# A minibinder against a phage tail assembly protein

The binder covers a largely helical surface of a phage tail assembly protein from Pseudomonadota, where aromatic side chains lie among charged ones beside an acidic loop. All structures and binding outcomes here are computed rather than measured.

Target: MNQTHSQQIIAGHITVQLRQATTFNGVLRDSLTLRAPLVRDIRNAQRLTSDETEREMQLFASLAEVSVAELEGMAWRDYRRLQEAYFRLAADDDTGAGPTAPIAATAG

Starting binder: NLLNPGGSARDFAAYLLRMVKRGHRENGESLEEGKRFLRRSEREAAKGMPPDRRARLHYYINIVIEIAEEFFAAAEAAAAQ

The binder's helices 1 and 3 meet around target F87. Helix 1 also reaches the loop at target D93, while helix 3 runs from target E52 to R88.

## Helix 3 and the polar rim

The first mutant carries R56E. Binder R56, on helix 3, rests against target E52 and forms a salt bridge with it. By prediction, the R56E variant should bind less tightly than the starting design, which remains the running best. The glutamate finds no steady partner and the binder shifts, plausibly because an acid is unwelcome beside E52.

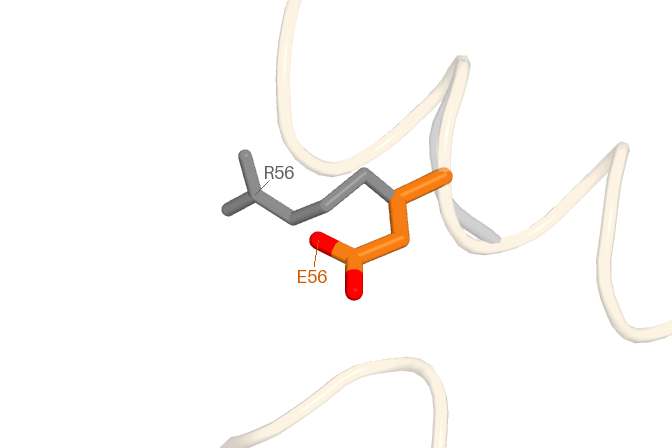
R56E, with the old binder laid onto the new pose, the old side chain gray and the new one orange; target residues, blue elsewhere, are too distant to draw. Only one of the repeated predictions is pictured each time, with dashes for its possible hydrogen bonds; the text counts only contacts that most of the models share.

N62D changes a helix 3 asparagine that has no steady target contact. Its modelled affinity seems higher than that of the running best, so N62D is carried forward. The aspartate has no steady partner either, and some contacts disappear, including binder R56's salt bridge to target E52. The contacts do not explain the gain.

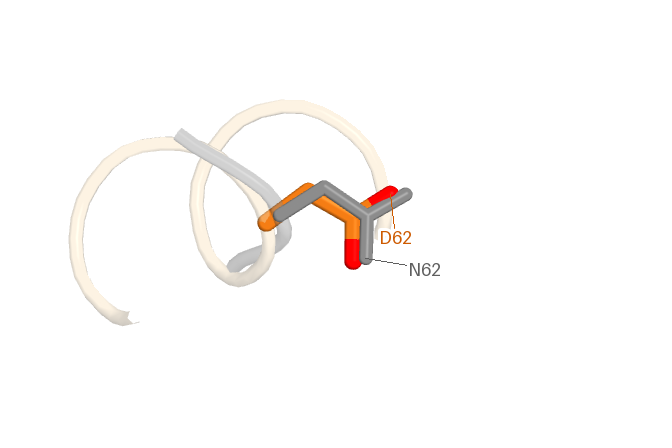
N62D, with no target residue near enough to draw.

R25Y and E70N replace two salt-bridging residues: R25 on helix 1, now paired with target D94, and E70 on helix 3, paired with target R88. With both substitutions, the binder is predicted to hold the target far less firmly, and neither is kept. No reliable pose emerges. Losing two charge pairs is a likely cause, though their shares cannot be separated.

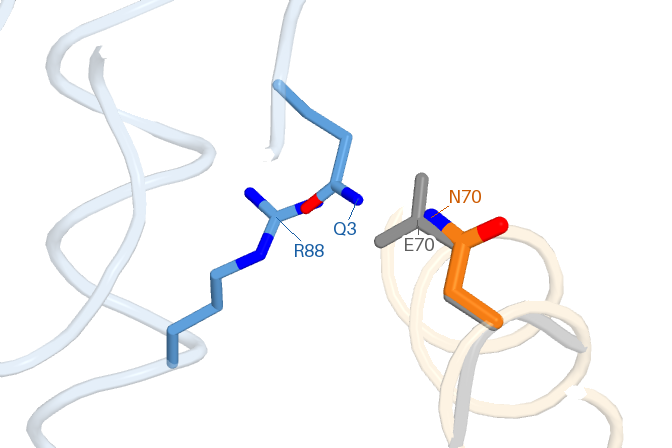
E70N laid onto the earlier design's pose, with target Q3 and R88.

## Along the face of helix 3

Y60E and V64I alter two binder residues that lie against target F87; Y60 also hydrogen-bonds to target E56. Computed binding after the pair is weaker, and the running best stands. Both new side chains still touch F87 in a shifted pose, but binder E60 puts a negative charge near target E56. Trading a hydrogen bond for repulsion may be the problem, although this mutant does not isolate it.

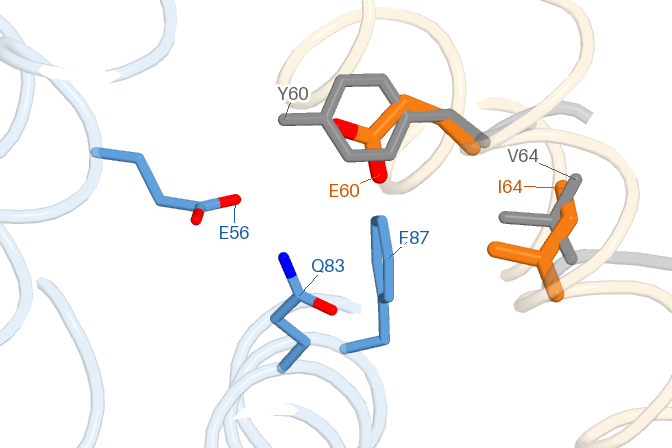
Y60E and V64I, with target E56, Q83 and F87.

The next mutant combines H24I and Y59R. Binder H24, on helix 1, has no lasting target contact, whereas Y59 leans on target R80 and Q83 and hydrogen-bonds to the latter. This variant is expected to bind less tightly than the running best and is dropped. Neither new residue engages the target steadily. Arginine may be a poor replacement for a flat ring beside positive R80, though H24I could also contribute.

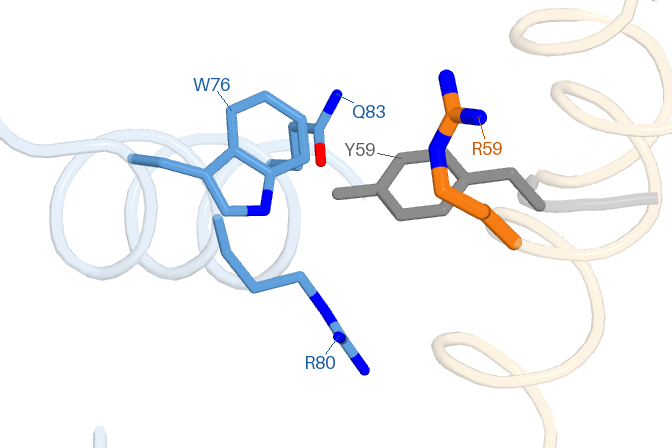
Y59R, with target W76, R80 and Q83.

A74E puts an acid late in helix 3, where alanine makes no steady contact. The variant's predicted affinity appears about the same as that of the running best, so A74 stays. The pose shifts and the glutamate hydrogen-bonds to target H5. Such a peripheral bond may gain little over bonding to water.

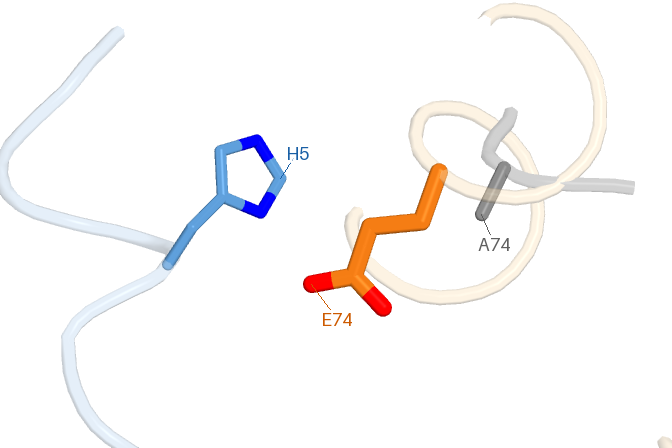
A74E, with target H5.

R56A and E70L remove two charges from helix 3. In the running best, R56 touches target E52 and hydrogen-bonds to T53, while E70 pairs with target R88. With these substitutions, the modelled binder holds the target much less firmly, and both are discarded. Its placement becomes uncertain. Neither nonpolar side chain can replace the polar links, which may help orient the helix.

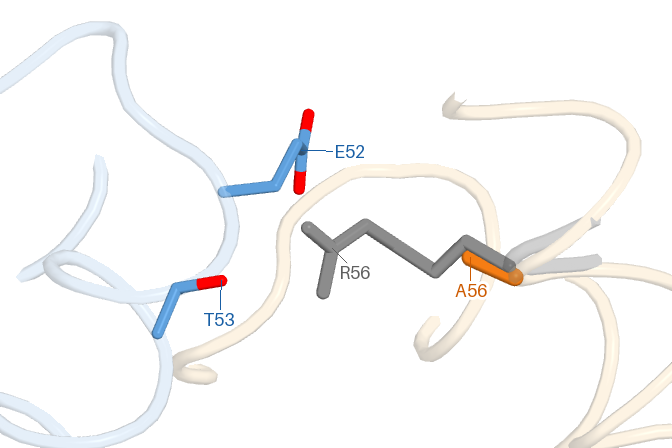
R56A laid onto the earlier design's pose, with target E52 and T53.

Y59Q changes only the binder tyrosine that lies against target R80 and Q83. Predicted binding after Y59Q is far weaker, so the tyrosine stays. The binder moves, and the glutamine merely grazes target W76 and Q83. Since glutamine can also form hydrogen bonds, the missing ingredient is probably the ring's broad packing surface, which arginine lacks too.

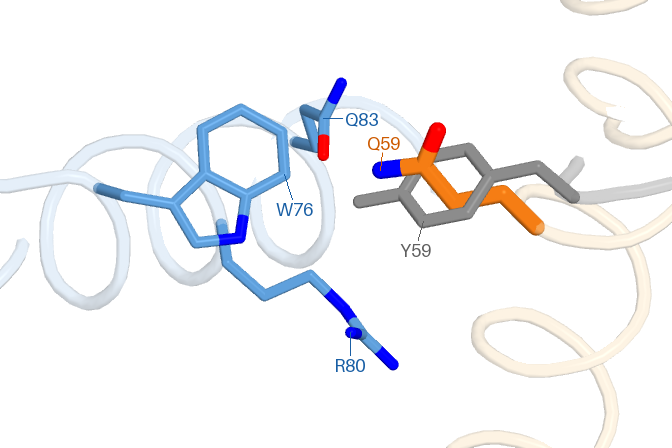
Y59Q, with target W76, R80 and Q83.

## Helix 1 and the aromatic patch

R10L and I63M change one residue on each contacting helix. Binder R10 lies against target E56, Y86 and F87, with a salt bridge to E56; binder I63 touches target R80, Q83, E84 and F87. The variant is predicted to bind more tightly and becomes the running best, adding both substitutions to N62D.

In the shifted pose, L10 gives up the salt bridge but keeps all three neighbours and adds target F60. M63 retains the isoleucine's contacts except R80. Target E52 gains a hydrogen bond from binder A9's backbone and recovers its salt bridge with binder R56. Leucine plausibly suits the aromatic patch better than a charged side chain does, but the gain belongs to the pair.

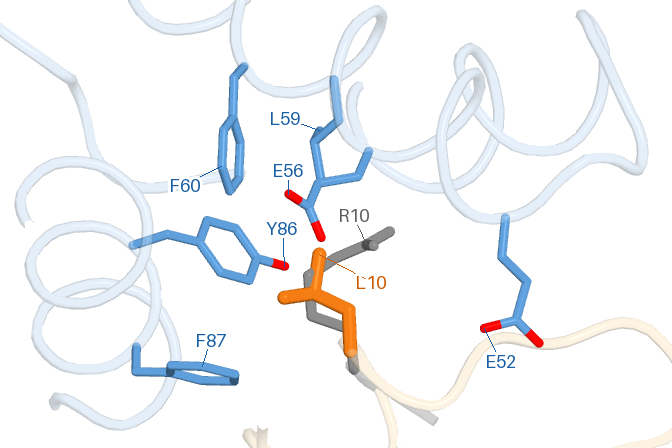
R10L, with target E52, E56, L59, F60, Y86 and F87.

L17R and R25F both fall on helix 1, where L17 sits against target F87 and A91, and R25 now rests on target D94. The pair's computed affinity seems far lower than that of the running best, and it is set aside. There is no trustworthy pose to inspect. A charge at a nonpolar contact and a nonpolar ring beside an acidic loop could both be mismatches.

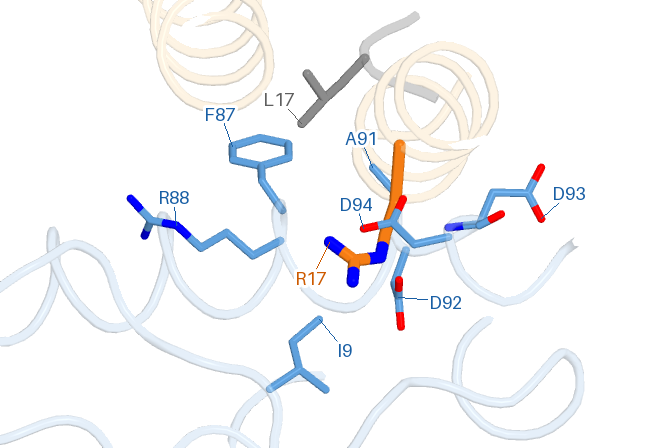
L17R laid onto the earlier design's pose, with target residues including F87, A91 and D94.

L10K and L17M replace two binder leucines: L10 touches target E56, F60, Y86 and F87, and L17 touches F87 and A91. With this pair, the binder is predicted to hold the target far less firmly, so both leucines stay. The pose shifts, K10 misses F60 without forming a salt bridge to E56, and M17 loses F87. Thinner packing on the aromatic patch is the likely cost.

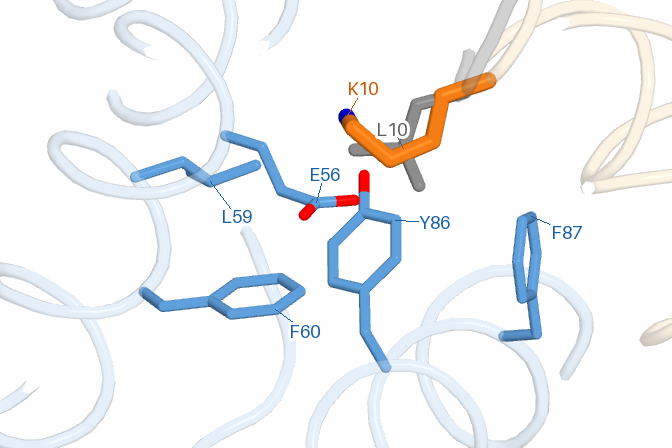
L10K, with target E56, L59, F60, Y86 and F87.

L10A alone trims the leucine that spans target E56 and the three aromatic rings. Modelled binding after L10A is much weaker, and the running best is unchanged. Alanine reaches only F87, and binder R56 no longer packs against target T53. Being nonpolar is apparently not enough: position 10 also seems to need the bulk to fill this patch.

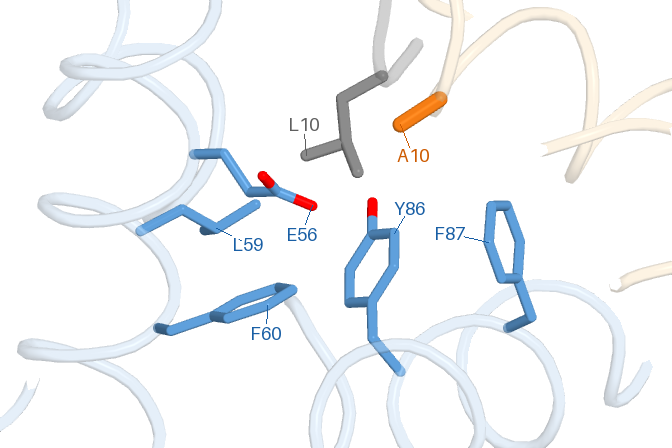
L10A, with target E56, L59, F60, Y86 and F87.

A14Q enlarges a helix 1 alanine that sits against target F87. By prediction, this variant should bind less tightly than the running best, and it is not kept. Glutamine touches more of the target, reaching Y86, F87 and A90, but the binder shifts. A small side chain probably lets the helix sit close without burying a polar amide.

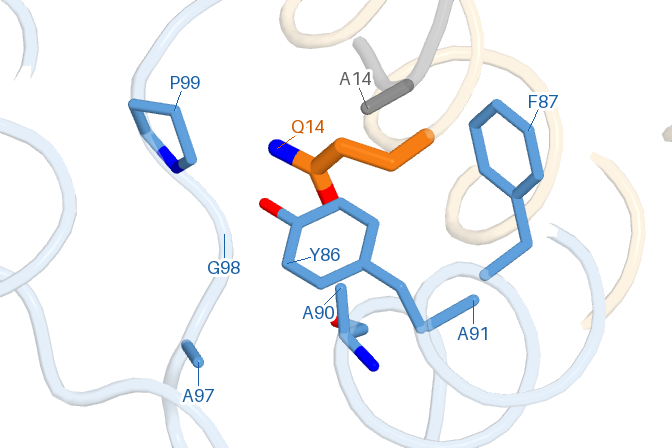
A14Q, with target residues including Y86, F87 and A90.

L17R now comes alone, replacing the leucine against target F87 and A91. Its predicted affinity appears lower than that of the running best, so L17 remains. Arginine keeps A91 but loses F87, as methionine does, and binder L10 slips off target F60. Leucine's branched shape may fit the ring better than either longer chain. The loss is smaller than with L17R and R25F together, suggesting that R25F adds harm in that pair.

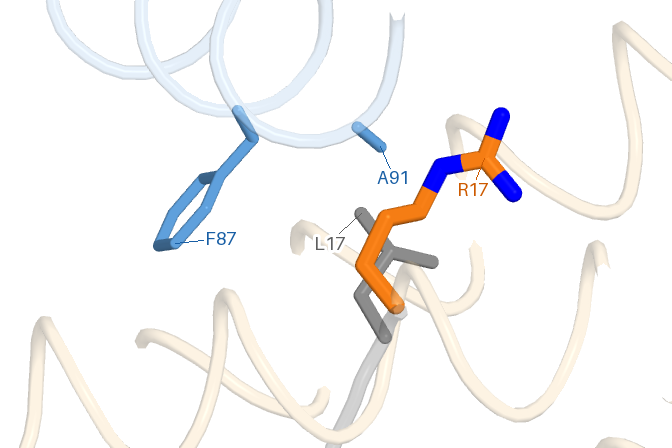
L17R, with target F87 and A91.

## Helix 3 and the N-terminal loop

V64I and I67L are conservative substitutions on helix 3. Binder V64 touches target F87, and I67 touches E84, F87 and R88. With both, the modelled binder holds the target about as firmly, and the running best stands. Both positions still meet F87, and L67 keeps R88 while losing E84. This site seems to tolerate modest aliphatic changes, although opposing effects could cancel.

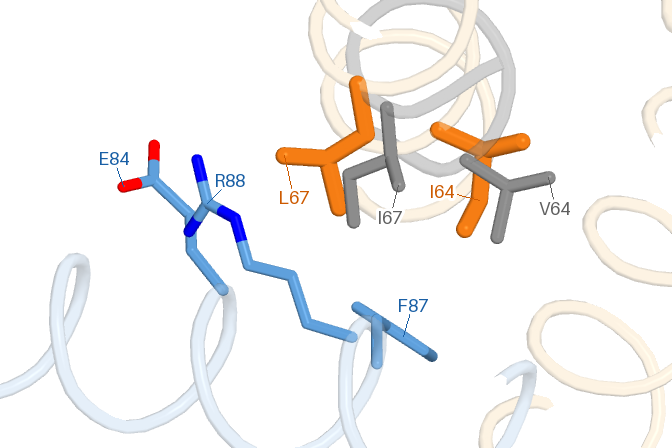
V64I and I67L, with target E84, F87 and R88.

G6D changes a binder loop glycine that brushes target Q46, and R53Y replaces a helix 3 arginine salt-bridged to target E52. Predicted binding after the pair is about the same, and neither is adopted. D6 only skims target R55 and P102, Y53 only skims E52, and binder Y15 gains contact with target A101. The salt bridge may matter little, or the new contacts may offset its loss.

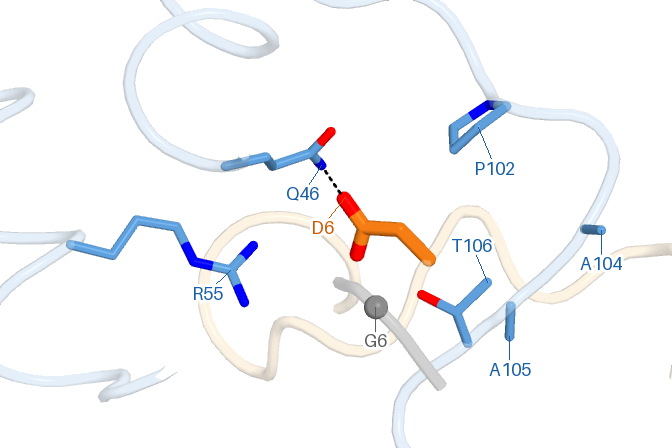
G6D, with the old binder laid onto the new pose and target residues including Q46, R55 and P102.

## The whole interface

The best design overall carries R10L, N62D and I63M. It is predicted to bind far better than the start, with a confidently modelled interface.

Final binder: NLLNPGGSALDFAAYLLRMVKRGHRENGESLEEGKRFLRRSEREAAKGMPPDRRARLHYYIDMVIEIAEEFFAAAEAAAAQ

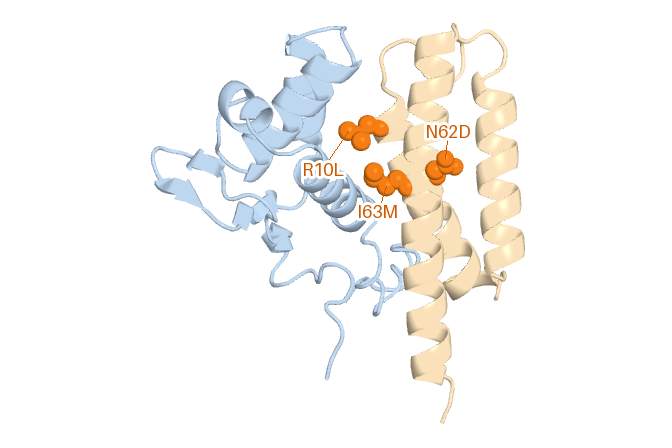
The final complex, with the target pale blue, the binder pale orange and the side chains from R10L, N62D and I63M as orange spheres.

The predictions favor a close nonpolar fit around target F87. On binder helix 1, that means leucine at 10 to reach target F60 and Y86 as well, a small residue at 14, and leucine at 17. On helix 3, they favor tyrosine at 59 against target Q83. The best design also has tyrosine at 60, bonded to target E56, and nonpolar side chains at 63, 64 and 67, with some apparent latitude in shape.

Around this core, the predictions favor complementary charges: binder R56 by target E52 and, on evidence from paired substitutions, R25 by the acidic loop and E70 by target R88. Aspartate at 62 is favored without a steady contact to explain it. They disfavor acids facing target E52 or E56, charged replacements for the core leucines, shrinking position 10 and glutamine at 14, even though it touches more of the target.